Researcher: The target is a YqcC family protein from the Alteromonas/Salinimonas group, possibly a single domain of it.

Its sequence: MIDASTLADQLDAIERYLKTHQLWSTDTPEPAALASTKPFAVDTLTFEQWLQFLFLPKARQYALQHGCLPPGMSIAPMAKEVYQHQHSELIHKLLVLDHYSAREVTDD

The starting antibody Fv: VH: EVQLQQSGGELAKPGASVKMSCKSSGYTFTKRNMHWAKQAAGAGLEWIGYINPEIDYTAYNAAFKGKATLAADKSSSTAYMAAAALTSEDSAVYYCARLYRGALDYWGQGTTLTVSS VL: DVLMTQAPLTLPVSLGDQASISCRSSQAVEFQGFASSLEWYLQKPGQSPALLIYKASDRASGVPDRFSGSGSGTDFTLKISRVEAEDLGVYYCFQDLEMPPTFGGGTKLEIK

This is the structural model for those sequences.
């Protein structure tokens, strides 16, 4: 089982990637955009806005509460669709998170 | 089999402190977070907080900050909850529960705390 | 805090009836297109709570298939297709997506 400190490091690495590759916004989207109920807020946010303003804050909070990621994450396929051959390092980091979210605990 | 064995009931006076225990067996204690919940008589359940026993990280419901303190002893596979400055409102059954795959899959039998009025 | 509102508060049934329990959250308990972070617990008389359903619809190990959970967003339902005596007790829904995790007020299933 992955622990909370390892999950925090993974989430921090994603944030660093976004900041160093011009995917991090200094402007906060309008509250209505952040309140989207569509998957990945696809109707109101870019994918990198969704990562920055919805995913990373929620994933950090959840990891602190539970020591794991929310079950059933599937983020890497959307990242592949949005970025295709760009940002392969980011896509890989998201694939690692999807793996952790789907992985059954083997030890009990 | 997984078991969470909680300490026996407590009778306390107002203003006192209490420390109750939750001894685990049947799994690796440090690999799972331990959560705590309160159930006052005739009331529902209220989440108190959790501890990650591997690193002693704790998180609390704001309603219990300053009231409850969570701790863990790796060598005995035992989690602890202490409550301070007791009042009659602290009278309740207190449960420990293990987090596994995002859910509280095993619960202790509960420790009844009675604070005299 | 996310308010979890259950209905009904008390549900009298005859053995063999279908039972349906509602849980409504004050905000979505979903993580942007992922599985719902909603659980159901049963507390039988004199016992501690026991996990019944997680991820809104997945049964915990050993839970009979007469129990089914459904719903998404803010509206969730637990159904029991044929109530048995061992099903009596208080049912709680629980969200653990938003801090603090919160329980519903409970629904007492009892024989009329």

Which site are we looking at?

Modeller: A surface of helices and loops, mainly from Trp50 to Ile75, together with the tail from Tyr100 to Asp108. Numbering is sequential along each chain, with no antibody scheme. All the structures and binding outcomes here come from computation, not measurement.

Researcher: The first round combines heavy-chain Y50W in CDR-H2 with light-chain D96L in CDR-L3. What do the old residues touch, and what happens?

Modeller: The starting design has no reliable placement on the target, so their contacts are unknown. Predicted binding is reduced. The variant is just as poorly placed, and neither edit can be singled out.

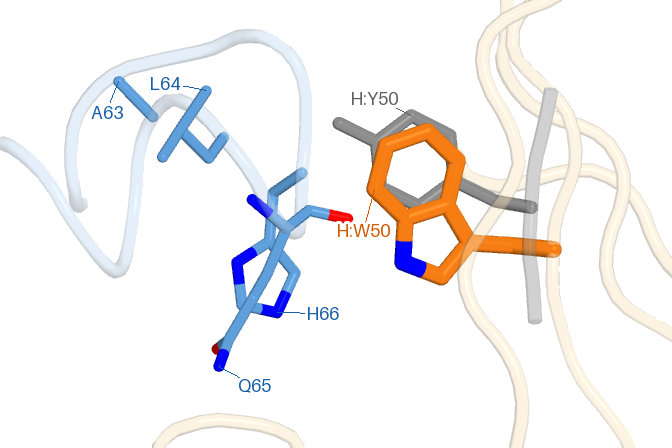
Heavy-chain Y50W near target Ala63 to His66, with the old side chain gray, the new one orange and target residues blue. Only one of the repeated predictions is pictured each time, with dashes for its possible hydrogen bonds; the text goes by what most predictions agree on, which may be fewer bonds.

Researcher: What about light-chain D96A alone?

Modeller: It scores below the parent, meaning the best design so far, which is still the starting one. Losing the carboxylate may matter, but with no dependable binding geometry, contacts cannot explain it.

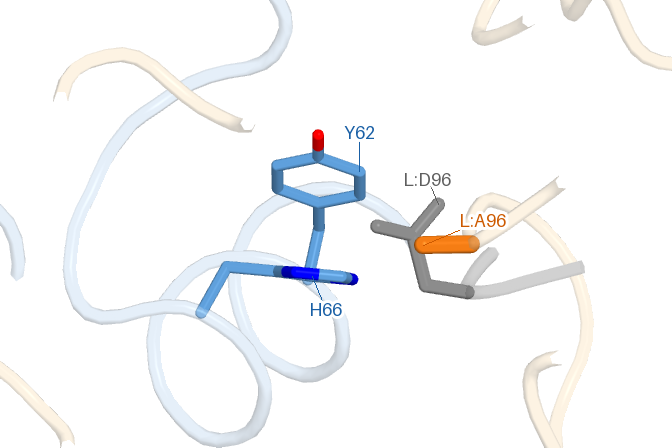
Light-chain D96A with target Tyr62 and His66.

Researcher: And light-chain Q32L, at a CDR-L1 glutamine whose contacts are also unknown?

Modeller: Predicted binding is greatly improved. The Fv now has a defined position, with Leu32 against target Trp50, Leu54, Phe55 and Lys58. That patch is largely hydrophobic, so it probably suits leucine better than a polar amide. This becomes the parent.

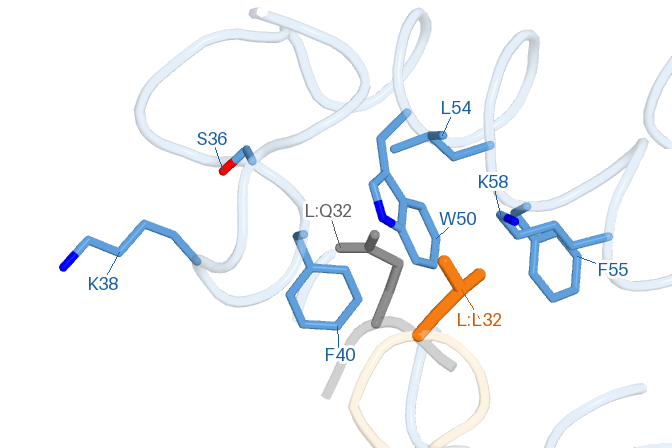
Light-chain Q32L with target residues including Trp50, Leu54, Phe55 and Lys58.

Researcher: Next come heavy-chain N33F in CDR-H1 and Y100N in CDR-H3. What are they replacing?

Modeller: Asn33 hydrogen-bonds to the backbone of target Leu64 and Gln65. Tyr100 does the same with target Val105 and Asp107, and rests on Thr106. With both edits, computed binding goes up sharply.

Phe33 lies across target Gln65, His66 and Gly67, while Asn100 meets Val105. Light-chain Phe34 gains target Trp50, though light-chain Ala35 loses Pro71 and light-chain Asp96 loses a backbone hydrogen bond to Gln65. Added nonpolar packing may outweigh the lost hydrogen bonds, but the credit belongs to the pair. Both carry forward.

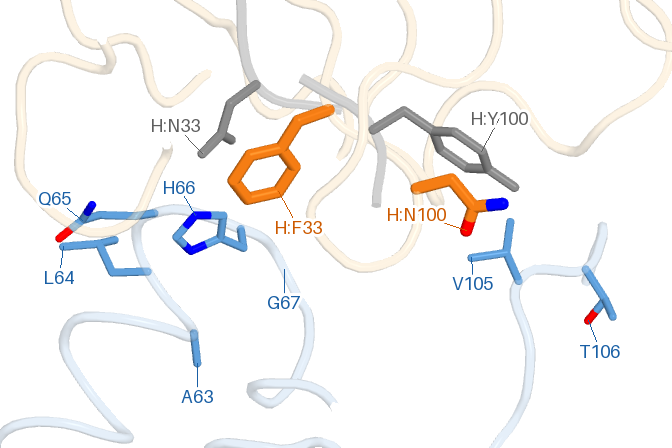
Heavy-chain N33F and Y100N with target Ala63 to Gly67, Val105 and Thr106.

Researcher: Does heavy-chain F33I alter things, given that the ring covers three target residues?

Modeller: Predicted binding is essentially unchanged. Ile33 keeps only target His66. The light-chain Ala35 and Asp96 contacts return, light-chain Phe34 loses Trp50, and heavy-chain Glu54 comes near the like-charged target Asp3. A ring seems unnecessary if the side chain stays hydrophobic. The parent keeps Phe33.

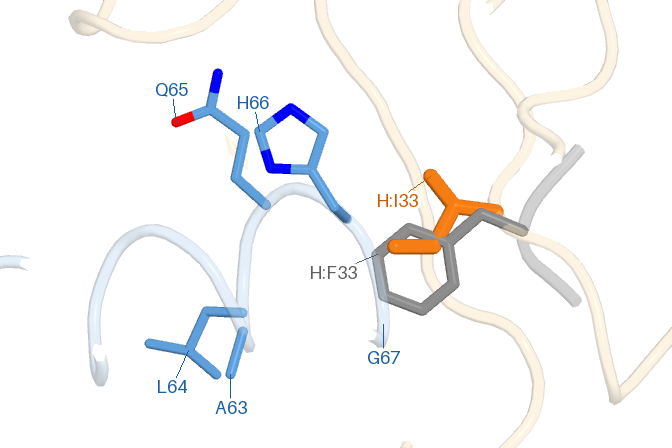
Heavy-chain F33I with target Ala63 to Gly67.

Researcher: Light-chain Leu32 sits against target Trp50, Leu54, Phe55 and Lys58. How does L32V fare?

Modeller: Predicted binding is much weaker. Valine misses Phe55. Light-chain Phe34 also loses target Met73 and heavy-chain Asn100 loses Val105, although light-chain Asp96 regains its bond to Gln65. Valine is probably too short to span the patch.

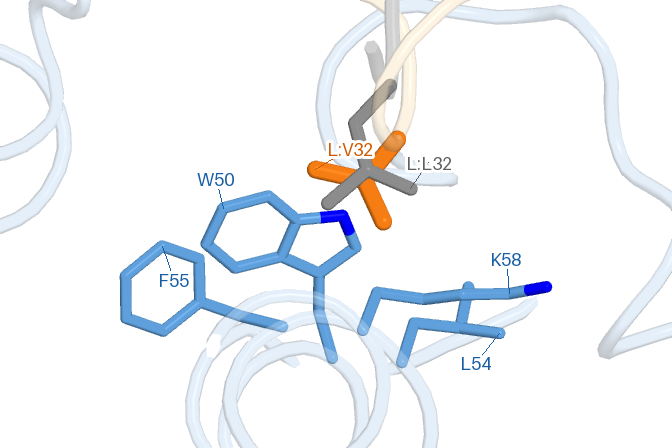
Light-chain L32V with target Trp50, Leu54, Phe55 and Lys58.

Researcher: Then light-chain L32I, with the same volume as leucine on that patch?

Modeller: It scores far below the parent. Isoleucine touches target Trp50, Phe55 and Lys58 but misses Leu54. Like valine, it branches right beside the backbone, which suggests that shape matters here as well as hydrophobicity. Leu32 stays.

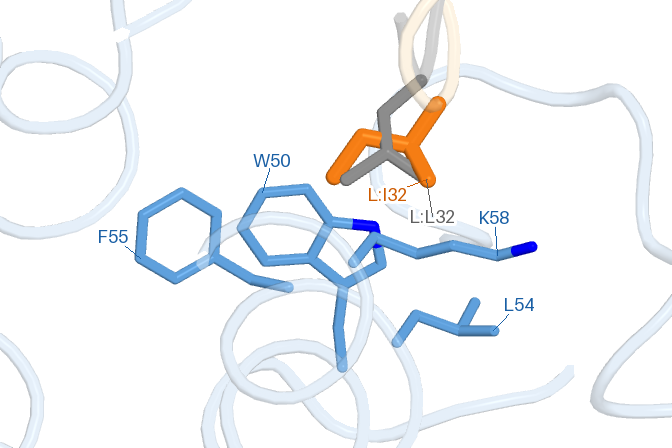
Light-chain L32I with target Trp50, Leu54, Phe55 and Lys58.

Researcher: Heavy-chain F33H puts a different ring where phenylalanine covers target Gln65 to Gly67. What happens?

Modeller: Computed binding goes down. His33 touches target His66 and hydrogen-bonds to the Gln65 backbone, and light-chain Asp96 bonds to Gln65 too. Since isoleucine is tolerated with less contact, the likely trouble is polarity: burying histidine means stripping away its water.

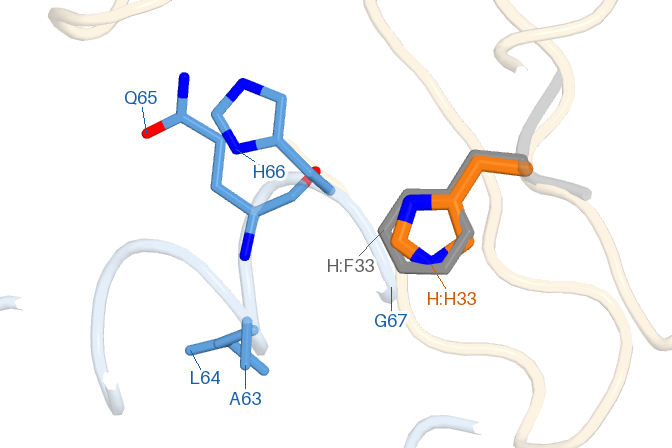
Heavy-chain F33H with target Ala63 to Gly67.

Researcher: What about heavy-chain K31Q and R32H together, in CDR-H1?

Modeller: Lys31 only grazes target Asp108, while Arg32 forms a salt bridge with it and hydrogen-bonds to the Thr106 backbone. The variant scores about level with the parent.

Both new residues rest on target Met1. Heavy-chain Arg98 loses its salt bridge to Asp107, heavy-chain Asn100 trades packing on Val105 for a bond to its backbone, and light-chain Ser61 meets Thr106. The tail's salt bridges seem replaceable, and neither edit is kept.

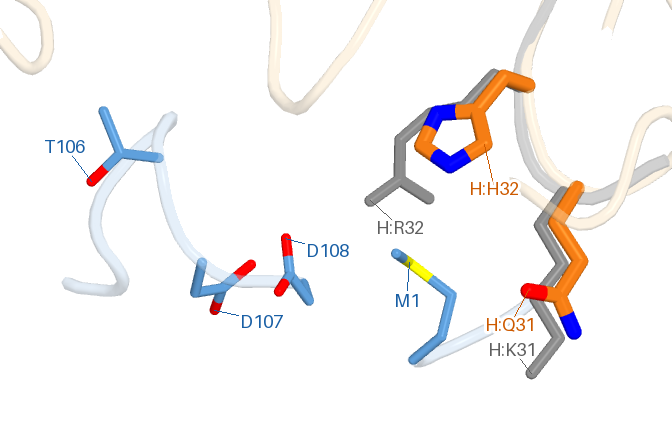
Heavy-chain K31Q and R32H with target Met1, Thr106, Asp107 and Asp108.

Researcher: Suppose heavy-chain R32D reverses the charge that pairs with target Asp108?

Modeller: Predicted binding is reduced. Asp32 makes no lasting contact, and heavy-chain Arg98 again loses target Asp107. The previous round gives up the same bridges without a net cost, so repulsion from the acidic tail is the likelier cause.

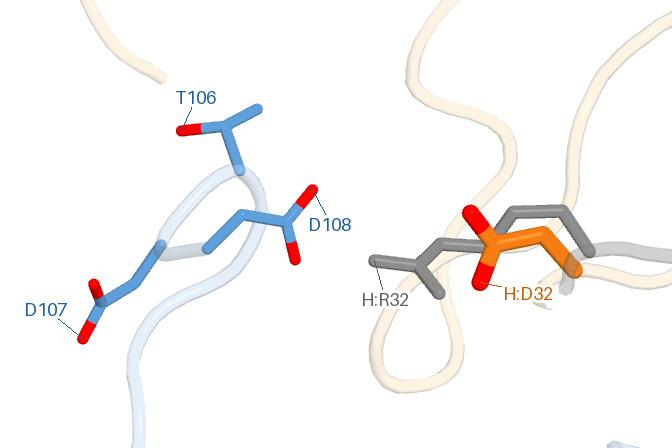
Heavy-chain R32D with target Thr106, Asp107 and Asp108.

Researcher: Light-chain Y54F removes a hydroxyl from the framework. Does that register?

Modeller: Tyr54 lies against target Val105, and after the edit computed binding holds about steady. Neither Phe54 nor heavy-chain Asn100 keeps contact with Val105, so that packing appears to add little. The parent retains tyrosine.

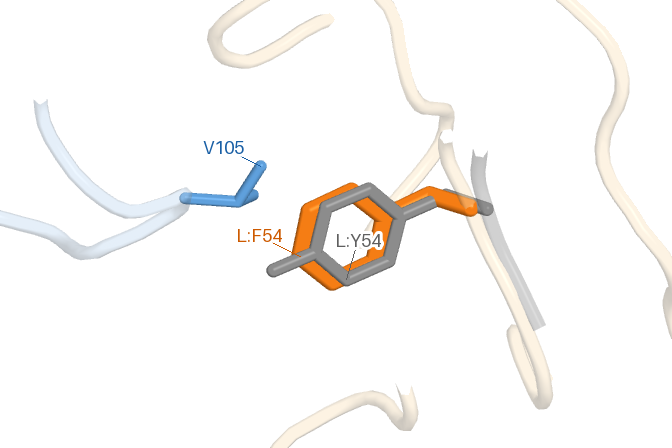
Light-chain Y54F with target Val105.

Researcher: And heavy-chain R32M, in place of the arginine that holds target Thr106 and Asp108?

Modeller: Predicted binding is about unchanged, although Met32 merely brushes target Met1. This supports the idea that the position can do without a positive charge so long as it avoids a negative one. Arg32 stays.

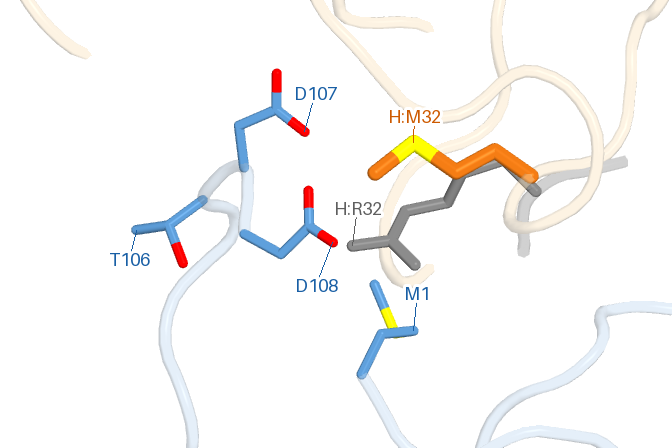
Heavy-chain R32M with target Met1, Thr106, Asp107 and Asp108.

Researcher: How does heavy-chain F33T compare with the phenylalanine over target Gln65 to Gly67?

Modeller: Predicted binding is weaker. Thr33 hydrogen-bonds to the target Gln65 backbone but loses the packing. Heavy-chain Glu54 nears target Asp3, and heavy-chain Asn100 leaves Val105. As with histidine, a polar bond seems a poor substitute for hydrophobic cover.

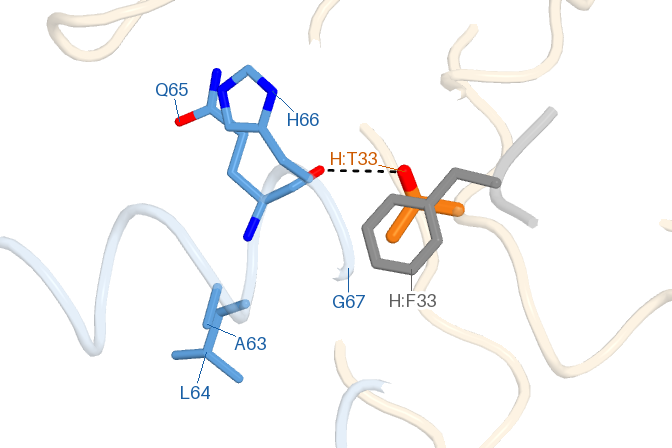
Heavy-chain F33T with target Ala63 to Gly67.

Researcher: What does heavy-chain G102S do in CDR-H3?

Modeller: Gly102 has only glancing contact with target Tyr62 and Cys68. With serine, computed binding goes up. Ser102 itself just skims Tyr62, His66 and Pro71, but heavy-chain Arg101 now lies on target Cys68, light-chain Ala35 regains Pro71, and light-chain Asp96 regains its backbone bond to Gln65. The benefit may be indirect, with serine steadying a loop that glycine leaves flexible. This is the new parent.

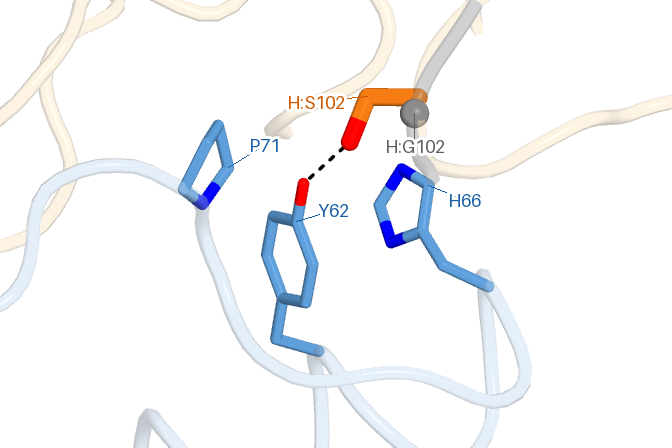
Heavy-chain G102S with target Tyr62, His66 and Pro71.

Researcher: Now light-chain F31E, in CDR-L1?

Modeller: Phe31 nestles among target Phe55, Lys58, Ala59, Tyr62 and Pro70. The edit makes predicted binding far weaker. Glu31 keeps Lys58, Tyr62 and Pro70 but loses the other two, and forms no salt bridge with the lysine. A carboxylate is probably costly to bury in so nonpolar a spot.

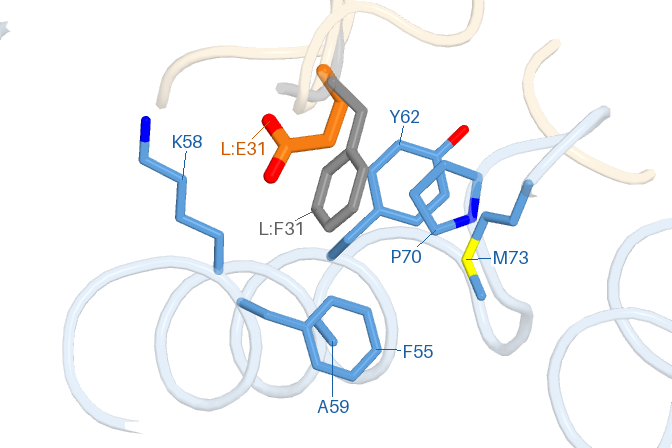
Light-chain F31E with target Phe55, Lys58, Ala59, Tyr62, Pro70 and Met73.

Researcher: Light-chain A35V enlarges the residue resting on target Pro71. What is the result?

Modeller: It scores about the same as the parent. Val35 touches Pro71 and Gly72 only lightly, so the extra bulk seems to find nothing to fill. Alanine remains.

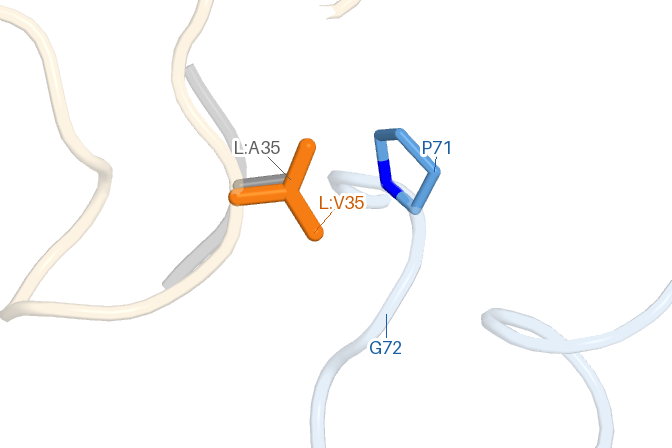
Light-chain A35V with target Pro71 and Gly72.

Researcher: And heavy-chain L99T, in CDR-H3?

Modeller: Leu99 sits against target His66, and with the edit computed binding goes down. Thr99 has no stable contact. Heavy-chain Arg101 loses target Cys68, though heavy-chain Arg32 picks up Val105. The shorter, more polar side chain probably leaves His66 less well covered.

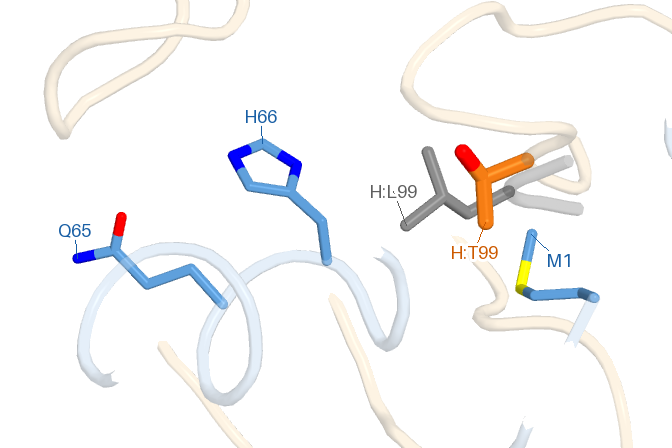
Heavy-chain L99T with target Met1, Gln65 and His66.

Researcher: What about heavy-chain Y57Q, at the CDR-H2 tyrosine that lies on target Leu64?

Modeller: Predicted binding is roughly unchanged. Gln57 hardly reaches Leu64, heavy-chain Tyr50 loses its bond to that residue's backbone, and the heavy-chain Arg101 contact with Cys68 and light-chain Ala35 contact with Pro71 disappear. The contacts do not explain why this costs so little. The edit is not kept.

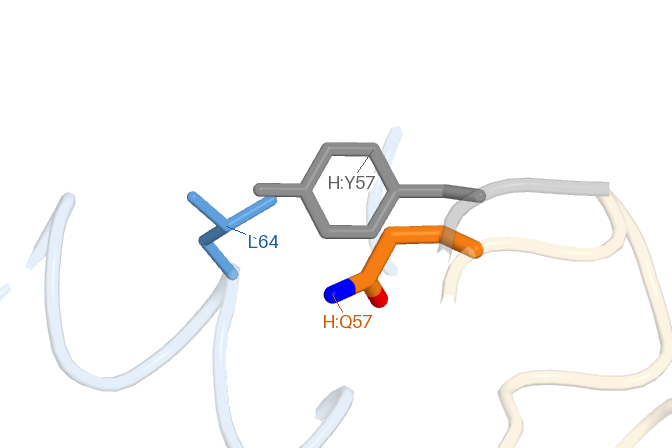
Heavy-chain Y57Q with target Leu64.

Researcher: Which design comes out best overall?

Modeller: The one with light-chain Q32L and heavy-chain N33F, Y100N and G102S. Its predicted binding is far stronger than at the start, and its interface is modelled with confidence.

Its sequence: VH: EVQLQQSGGELAKPGASVKMSCKSSGYTFTKRFMHWAKQAAGAGLEWIGYINPEIDYTAYNAAFKGKATLAADKSSSTAYMAAAALTSEDSAVYYCARLNRSALDYWGQGTTLTVSS VL: DVLMTQAPLTLPVSLGDQASISCRSSQAVEFLGFASSLEWYLQKPGQSPALLIYKASDRASGVPDRFSGSGSGTDFTLKISRVEAEDLGVYYCFQDLEMPPTFGGGTKLEIK

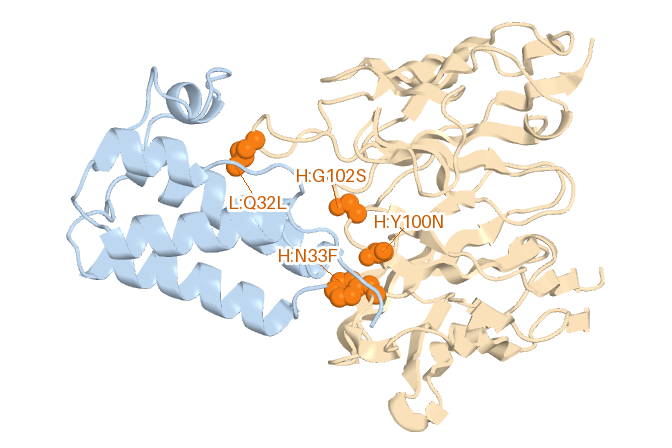
The final complex, with the target pale blue, the binder pale orange and the side chains that differ from the start as orange spheres.

Researcher: So what does this target want from a binder?

Modeller: The predictions chiefly favor well-fitted hydrophobic side chains on the target's helical patch from Trp50 to Tyr62: leucine at light-chain 32 and phenylalanine at light-chain 31. Around target His66, they favor phenylalanine or isoleucine at heavy-chain 33 and leucine at heavy-chain 99. Serine is preferred to glycine at heavy-chain 102.

The model also has light-chain Phe34 on target Phe40, Trp50 and Gly72 to Ile75, light-chain Asp96 bonding to Gln65 and His66, and heavy-chain Arg101 bonding to the backbone of Tyr100, Ser101 and Arg103. No round tests those positions in this pose. Heavy-chain 57 and light-chain 35 and 54 tolerate the edits tried, and heavy-chain 32 accepts a neutral residue.

The predictions argue against valine or isoleucine at light-chain 32, histidine or threonine at heavy-chain 33, threonine at heavy-chain 99, and acidic side chains at light-chain 31 or at heavy-chain 32, beside the target's acidic tail.